The target was a nucleotidyltransferase domain-containing protein from Pseudomonadota: MTGMDLTPEQGATLQVLLRRFLPGVTVWAYGSRVKGTARPYSDLDLMVFTTPAQSSLVSELREALDESNLPFLVDVLVWDDLPASFHRNIEEKYAVVQEGNENQR

The starting binder was an antibody Fv: VH: QVQLQQSGAELVRAGSSVKMSCKASGYTFTKSFMNWVKQRPGQGLEWIGYIKPKDGFTSYNEKFKGKTTLTVDRSSSTAYMQLRSLTSEDAAVYFCARSERVGVGLPVNVMASWGQGTTLTVSS VL: DIQMTQTTSSLSASLGDRVTISCRASQDIDNKLNWYQQKPDGTVKLLIYYASNLQSGVPSRFSGSGSGTDYSLTISNLEHEDIATYFCQQREDFPRTFGGGTKLEIK

In silico complex, binder last:
């Protein structure tokens, strides 16, 4: 995950969990890890473009991240749950972590 | 139901060490990071660091590296903080605080549950 | 480190008043701001997270607002149990940092 200041092992862990719980879902990173201000212990901020039907999968992903070997906090927020002002801020600077299917949002 | 019960007040001589505890209940101890926070009398709050109970990974505020050691005992669901080489600057109240996801529609990690604090007094 | 500034260190108000406590960050923190209440007995309680979201169990007379670098906590219809010190705290980056606190007294 270039530009997010993750070790290769951390990036692989993240990719495995995203593929397992949210296959075919667009996932963005934002916040300090894409702004070039991250430290090794900085939070990893993820935005997922899930539907309401996938809400249990998002909850399972959060639990799996908590039980993983990642040494930092990971926030997973759902795009459609956020107000428009948050959308504009995130759209200014983000990195694509997982490409979604066109039939997904 | 989340409770963080901290150990009692300490009076310790300058130059020595102290170890205080934070016993957690009401949640799965290994699933949440535990933070520690310092408050000197009449002053604000300073974040010391956190520990990941599952594997013992720690992250410290640079200001407190070398002063503090964070550990856990998973079998007793207890977090510990040790302070070494005590000086009058270490006299403070120390809190443990659990990182929790709060909110239904916006579940972000925040320090939501706090212990009652442990008062440390340092004698000459 | 991100500095958090609460320029008002103490504030006195009457029961039923509306008070506003300000907090400024040294850089944009993307609404990653919490408000904490510390009662006179020393207990600490989360009031507001992510700038404007009310924590479960917190009375609706508390509200948060702001964006970018400037944030506020508003307490409407002030009650005796609101006697406390109020701290803002940023979670944009580590180390987590707190404002210096605003002590609220009821006259």
């Amino acid at each position: 995950m270039t530009g997010m200041d993750l070790t290769p092992e951390q990036g692989a862990t993240l990719q495995v969990l995203l593929r397992r719980f949210l296959p075919g879902v667009t996932v963005w990173a934002y916040g300090s890890r894409v702004k070039g201000t991250a430290r090794p212990y900085s939070d990893l901020d993820l935005m997922v473009f899930t539907t309401p039907a996938q809400s249990s999968l998002v909850s399972e992903l959060r639990e799996a991240l908590d039980e993983s070997n990642l040494p930092f906090l990971v926030d997973v927020l759902v795009w459609d749950d956020l107000p428009a002002s948050f959308h504009r801020n995130i759209e200014e600077k983000y990195a694509v972590v997982q490409e979604g299917n066109e039939n997904q949002r | 139901q989340v409770q963080l019960q901290q150990s009692g007040a300490e009076l310790v001589r300058a130059g020595s060490s102290v170890k205080m505890s934070c016993k957690a209940s009401g949640y799965t101890f290994t699933k949440s990071f535990m933070n520690w926070v310092k408050q000197r009398p009449g002053q604000g709050l300073e974040w010391i660091g956190y520990i990941k109970p599952k594997d013992g990974f720690t992250s410290y505020n640079e200001k407190f590296k070398g002063k503090t050691t964070l550990t856990v005992d998973r079998s007793s669901s207890t977090a510990y903080m040790q302070l070494r080489s005590l000086t009058s600057e270490d006299a403070a109240v120390y809190f443990c605080a659990r990182s929790e996801r709060v909110g239904v529609g916006l579940p972000v990690n925040v320090m939501a549950s706090w212990g009652q604090g442990t008062t440390l007094t340092v004698s000459s | 480190d991100i500095q958090m500034t609460q320029t008002t260190s103490s504030l006195s108000a009457s029961l039923g008043d509306r008070v506003t406590i300000s907090c400024r960050a040294s850089q944009d923190i993307d609404n990653k701001l919490n408000w904490y209440q510390q009662k006179p007995d020393g207990t600490v309680k989360l009031l507001i997270y992510y700038a404007s979201n009310l924590q479960s169990g917190v009375p609706s007379r508390f509200s948060g607002s702001g964006s970018g670098t400037d944030y506020s906590l508003t307490i409407s219809n002030l009650e005796h149990e609101d006697i406390a010190t109020y701290f803002c705290q940023q979670r944009e980056d580590f180390p987590r940092t707190f404002g210096g606190g605003t002590k609220l007294e009821i006259k």

The site combined a loop carrying Arg39, Tyr41 and Asp43, a helical stretch from Arg62 to Glu67, a hydrophobic loop from Leu70 to Leu73, a strand bearing Asp75 and Leu77, and helical Phe86. Target residues appear without a prefix. H: and L: mark the binder's heavy and light chains, each numbered sequentially. All structures and outcomes came from comparing computed complexes, not from measurement.

## Variant 1

Following H:p.Lys31Asn/H:p.Asn109Ile, the complex was predicted to be less stable than the starting one. H:Asn31 lost lysine's salt bridge to Glu67. In CDR-H3, H:Ile109 kept the backbone hydrogen bond to Asp75 but could not replace asparagine's side-chain bond, and H:Val108 lost its packing. Either polar loss could have contributed.

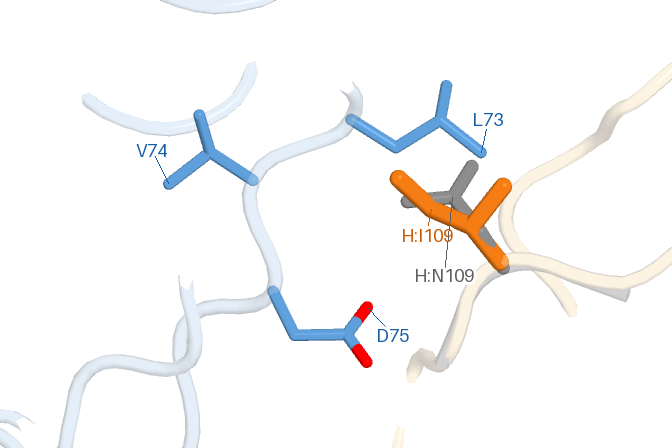
H:p.Asn109Ile beside Leu73, Val74 and Asp75, with the old side chain gray, the new one orange and target residues blue. Throughout, dashed lines are the polar contacts of just the one model drawn; a bond that most other predictions lack is treated as absent in the text.

## Variant 2

With H:p.Ser99Tyr, the target was expected to find the binder an essentially unchanged partner. Tyrosine packed against Leu73 as serine had, while the L:Glu92 salt bridge to Lys35 disappeared. The ring apparently fitted without offering a net advantage.

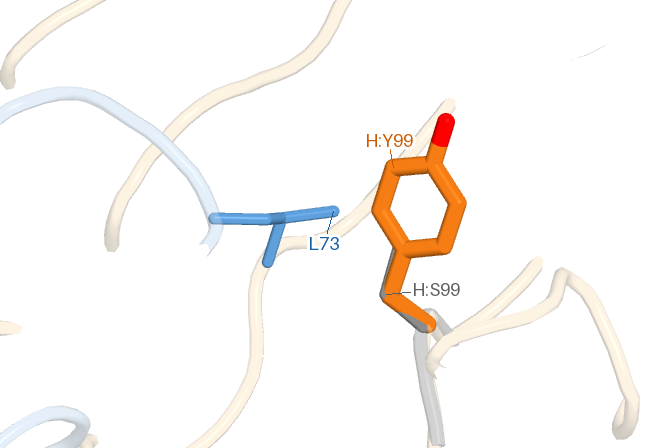
H:p.Ser99Tyr beside Leu73.

## Variant 3

The H:p.Tyr50Val/H:p.Arg101His variant was a weaker predicted binder than the starting design. Valine lacked the hydroxyl that had bonded to the Tyr41 and Pro71 backbones. Histidine still lay against Arg62, but reduced arginine's salt bridge with Asp66 to a hydrogen bond and missed the Val74 backbone, probably being shorter and largely uncharged.

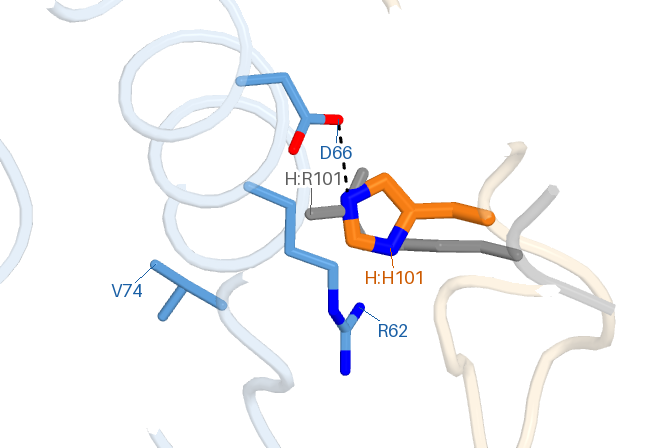
H:p.Arg101His with Arg62, Asp66 and Val74.

## Variant 4

Against this target, H:p.Lys52Tyr/L:p.Tyr50Thr was modelled as a far worse binder than the starting design. H:Lys52 had donated hydrogen bonds to the Ser68 and Leu70 backbones, and L:Tyr50 had rested on Phe86. The variant could not be placed reliably, leaving its contacts unknown.

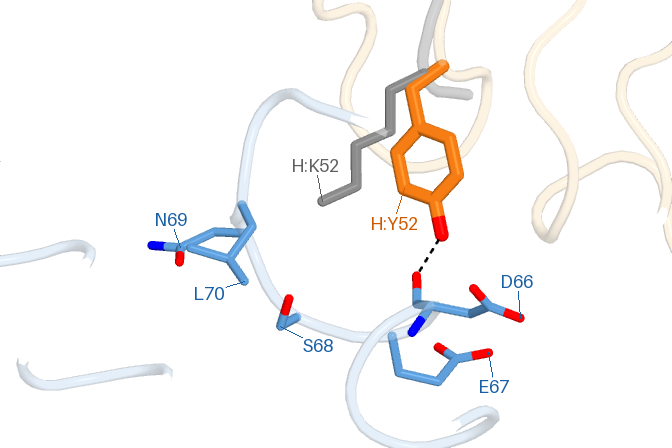
H:p.Lys52Tyr near the segment from Asp66 to Leu70.

## Variant 5

The predicted consequence of H:p.Val108Ile/L:p.Asn31Lys for complex formation was negligible. Isoleucine covered Asp75 and Leu77 as valine had, and neither asparagine nor lysine at L:31 engaged the target steadily. Links from L:Asp30 to Lys35 and L:Asp93 to Ser42 lapsed without evident net cost.

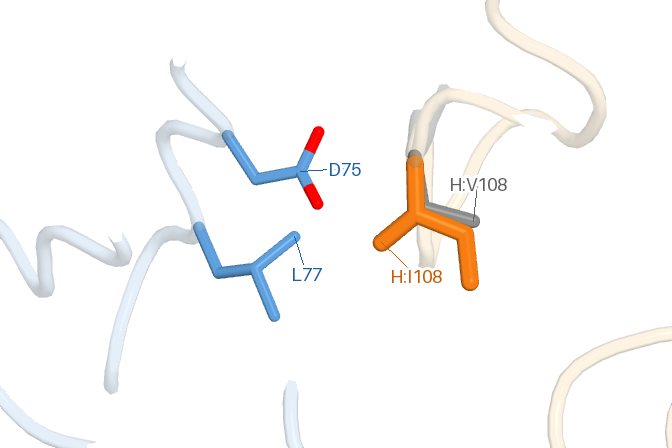
H:p.Val108Ile with Asp75 and Leu77.

## Variant 6

After H:p.Lys52Ile/H:p.Asn109Asp, the modelled complex was far less stable than the starting one. No dependable binding geometry emerged. Isoleucine could not supply lysine's hydrogen bonds to backbone carbonyls, and aspartate would have brought negative charge to Asp75, where asparagine had bonded. Both were plausible causes.

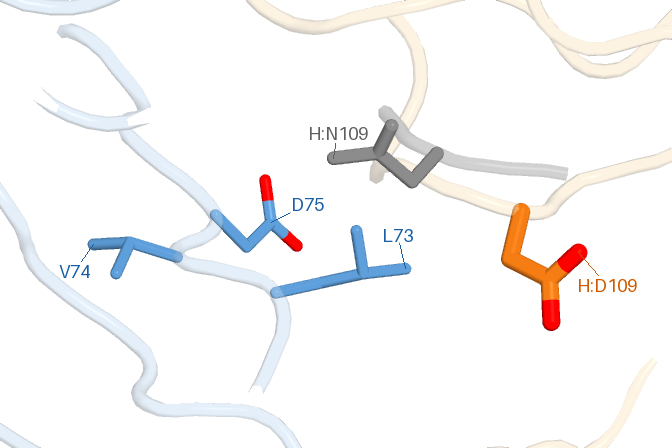
H:p.Asn109Asp near Leu73, Val74 and Asp75.

## Variant 7

Engineering in H:p.Phe57Trp/H:p.Arg101Ala made the binder a much looser predicted partner. Tryptophan did not retain phenylalanine's packing on Pro71, and alanine gave up arginine's contacts with Arg62, Asp66 and Val74. Polar links to Glu67, Asp75 and Lys35 also vanished, suggesting a disturbance across the interface.

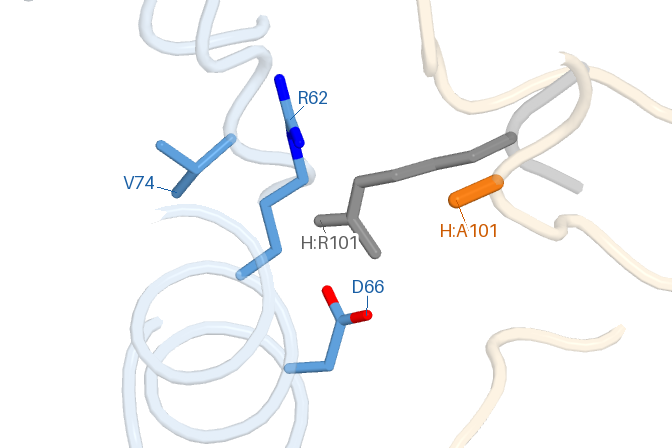
H:p.Arg101Ala with Arg62, Asp66 and Val74.

## Variant 8

The L:p.Asn31Tyr variant was computed to bind more strongly than the starting design. Asparagine at this CDR-L1 position had made no lasting contact, whereas tyrosine packed against Phe86. The ring probably buried a hydrophobic surface that neither asparagine nor lysine had used. This became the best design so far.

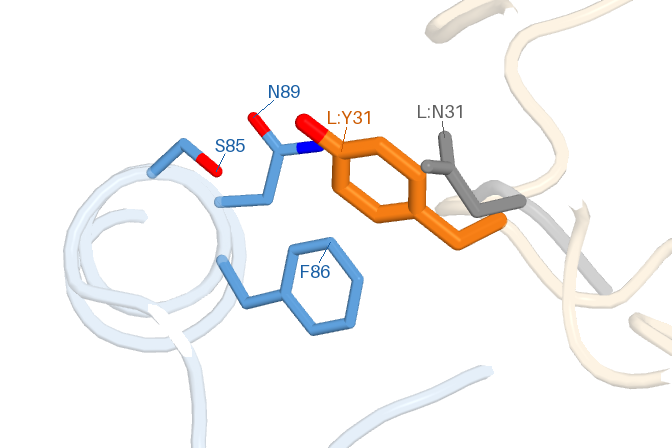
L:p.Asn31Tyr with Ser85, Phe86 and Asn89.

## Variant 9

Toward the target, H:p.Gly105Asp/L:p.Phe94Leu was a better predicted binder than the best design so far. H:Asp105 only grazed Asp81, like glycine before it. In CDR-L3, phenylalanine had packed on Tyr41 and Ser42; leucine kept Tyr41 and made a backbone hydrogen bond to Arg39. The smaller side chain may have seated the loop better, though neither mutation was tested alone. Both were carried forward.

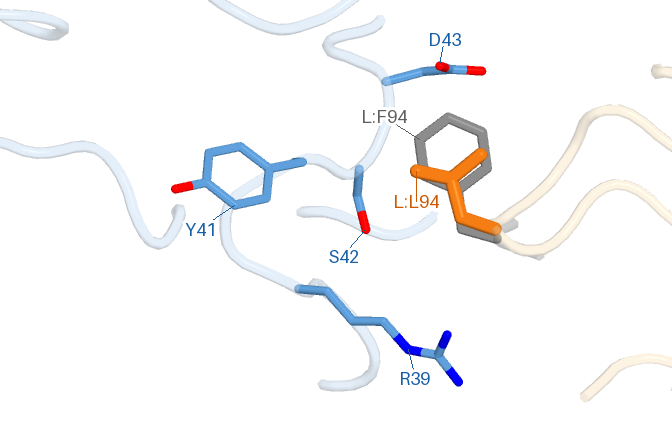
L:p.Phe94Leu with Arg39, Tyr41, Ser42 and Asp43.

## Variant 10

For H:p.Tyr50Met/H:p.Arg101Thr, the computed effect on complex formation was a loss. Methionine gave up the hydrogen bond to the Tyr41 backbone and merely brushed Leu73. Threonine kept none of arginine's contacts, and H:Val108 left Leu77. Like histidine and alanine, threonine presumably lacked the reach and charge to bridge Asp66 and Val74.

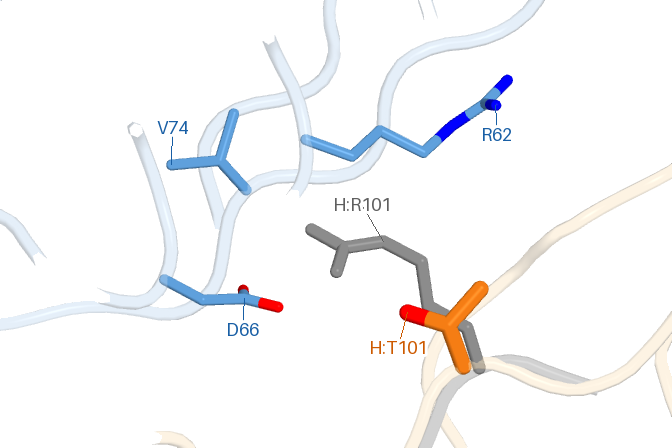
H:p.Arg101Thr with Arg62, Asp66 and Val74.

## Variant 11

Following H:p.Ser99Pro/L:p.Asp93Asn, the complex was predicted to be about as stable as with the best design so far. Proline preserved the Leu73 packing. L:Asn93 kept aspartate's hydrogen bond to Ser42 and added one to the Thr37 backbone. However, H:Arg101 and H:Asn109 released the Val74 backbone, so gains and losses may have cancelled.

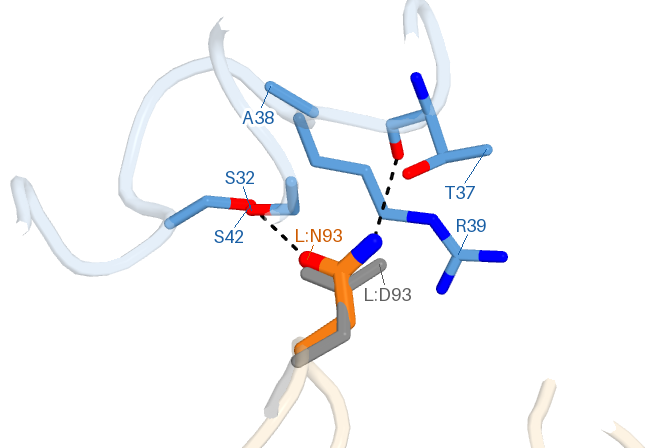
L:p.Asp93Asn with Thr37, Arg39 and Ser42.

## Variant 12

Given H:p.Pro107Val/L:p.Asp93Asn, the target was expected to find the binder a tighter partner. Valine packed on Arg62 as proline had. L:Asn93 again bonded to Ser42 and the Thr37 backbone, since an amide, unlike a carboxylate, can donate to a carbonyl. This time the Val74 bonds survived, and L:Asp30 exchanged Lys35 for Asn89. The credit could not be divided, and both mutations entered the best design so far.

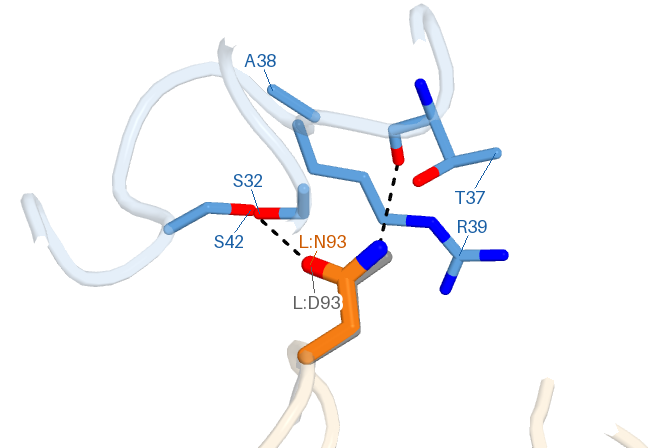
L:p.Asp93Asn with Ser32, Thr37, Ala38, Arg39 and Ser42.

## Variant 13

The L:p.Tyr31Asn/L:p.Glu92Tyr variant differed little in predicted binding from the best design so far. Restoring asparagine sacrificed the Phe86 packing and a hydrogen bond to the Ser85 backbone. L:Tyr92 replaced glutamate's Lys35 salt bridge with packing on Ser32 and a hydrogen bond to Thr37, while L:Asp30 returned to Lys35. These new contacts possibly offset the reversion.

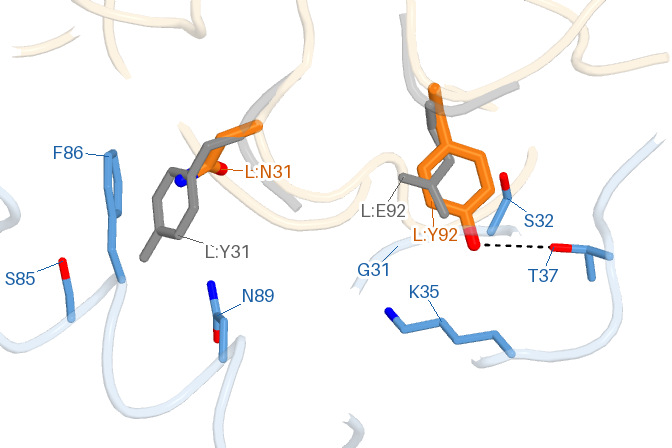
L:p.Glu92Tyr and L:p.Tyr31Asn with Ser32, Lys35, Thr37, Ser85, Phe86 and Asn89.

## Variant 14

Against the target, H:p.Asn109Arg/L:p.Tyr50Trp was modelled as a worse binder than the best design so far. Arginine formed a salt bridge with Asp66 but abandoned Leu73, Val74 and the side-chain bond to Asp75. Tryptophan kept Phe86 while losing Tyr30 and Leu77. With isoleucine and aspartate also in poorer variants, H:109 seemed to suit a compact, neutral amide.

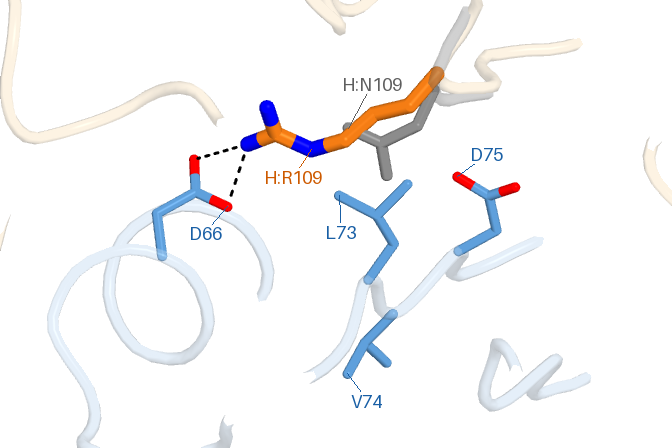
H:p.Asn109Arg with Asp66, Leu73, Val74 and Asp75.

## Variant 15

The computed consequence of H:p.Val108Ala/L:p.Leu94Ile was little difference in complex formation. Alanine lost valine's packing on Leu77 and scarcely reached Asp75. Isoleucine retained leucine's contacts and also packed on Arg39, while L:Tyr31 gained Asn89. Either these additions compensated, or bulk at H:108 mattered little.

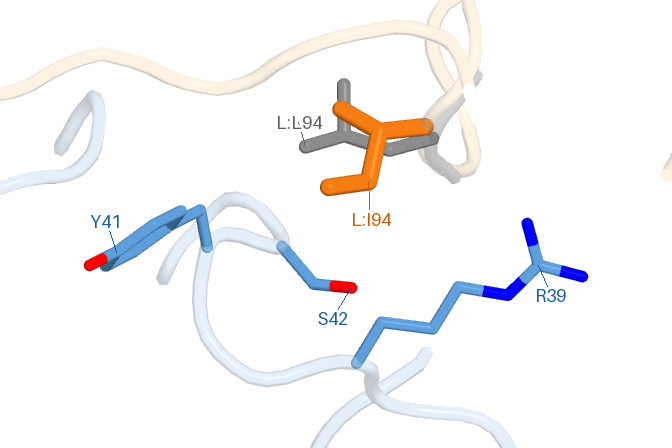
L:p.Leu94Ile with Arg39, Tyr41 and Ser42.

## Variant 16

After H:p.Tyr50Val/H:p.Ser99Trp, predicted stability stayed near that of the best design so far. Valine again forfeited the hydrogen bonds to the Tyr41 and Pro71 backbones, and tryptophan took over serine's packing on Leu73. Unless the indole compensated, H:Tyr50 was dispensable, which pointed toward H:Arg101 as the costlier loss in variants 3 and 10.

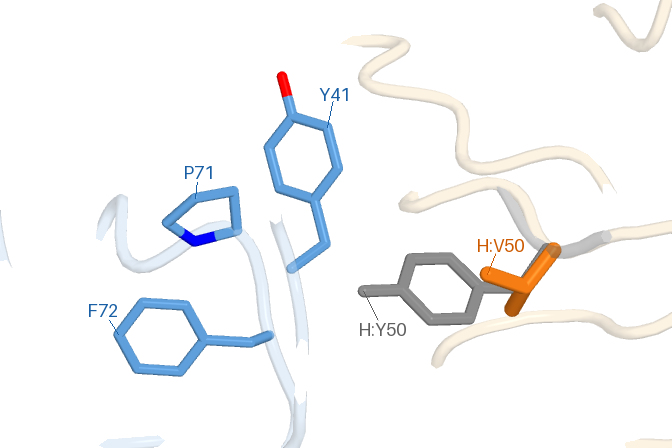
H:p.Tyr50Val with Tyr41, Pro71 and Phe72.

## Variant 17

With L:p.Tyr50Ile, the binder was expected to be an essentially unchanged partner. Isoleucine kept the Phe86 packing but lost tyrosine's hydrogen bond to Tyr30 and its contact with Leu77; L:Asp30 moved from Asn89 to Lys35. An aliphatic side chain apparently sufficed here.

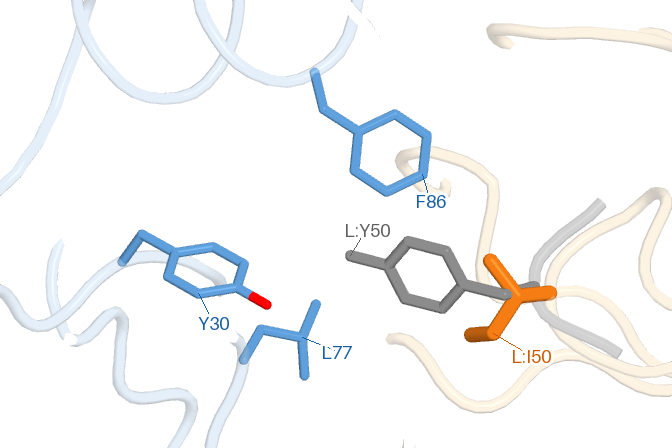
L:p.Tyr50Ile with Tyr30, Leu77 and Phe86.

## The final design and the target's preferences

The best design overall was variant 12, carrying H:p.Gly105Asp/H:p.Pro107Val/L:p.Asn31Tyr/L:p.Asp93Asn/L:p.Phe94Leu. It was predicted to bind far better than the starting design, through a confidently modelled interface.

Its sequence was: VH: QVQLQQSGAELVRAGSSVKMSCKASGYTFTKSFMNWVKQRPGQGLEWIGYIKPKDGFTSYNEKFKGKTTLTVDRSSSTAYMQLRSLTSEDAAVYFCARSERVGVDLVVNVMASWGQGTTLTVSS VL: DIQMTQTTSSLSASLGDRVTISCRASQDIDYKLNWYQQKPDGTVKLLIYYASNLQSGVPSRFSGSGSGTDYSLTISNLEHEDIATYFCQQRENLPRTFGGGTKLEIK

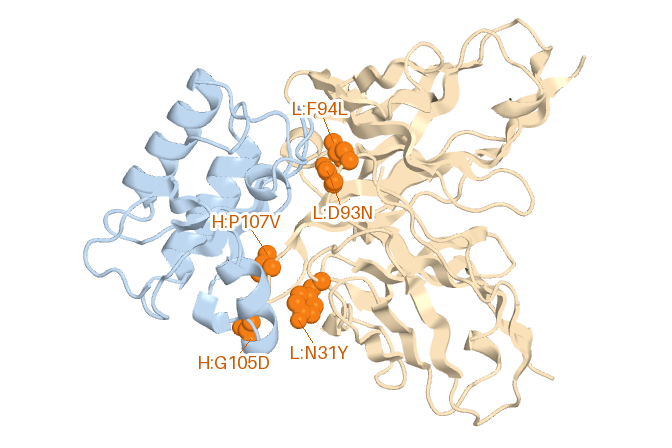
The whole final complex, with the target pale blue, the binder pale orange and side chains differing from the start as orange spheres.

The predictions favored keeping a long cation at H:Arg101 for Asp66 and the Val74 backbone, a neutral amide at H:Asn109 for Asp75, and H:Lys52 for the Ser68 and Leu70 backbones. Every variant replacing one of these fared worse, although each carried a second mutation. Around them, H:Phe33 and H:Phe57 covered the Pro71 loop, while L:Lys32, L:Arg91 and L:Arg96 met the acidic Asp45, Asp75 and Asp43. Of these supporting residues, only H:Phe57 was varied.

The clearest gain came from an aromatic ring at L:31 against Phe86. Leucine or isoleucine at L:94 and asparagine at L:93 suited the loop from Thr37 to Ser42, with less certain individual credit. H:99, H:108 and L:50 tolerated some changes in size without predicted benefit. Above all, the models argued against shortening H:Arg101, replacing H:Lys52 with a hydrophobic residue, or putting charge or a purely hydrophobic side chain at H:109.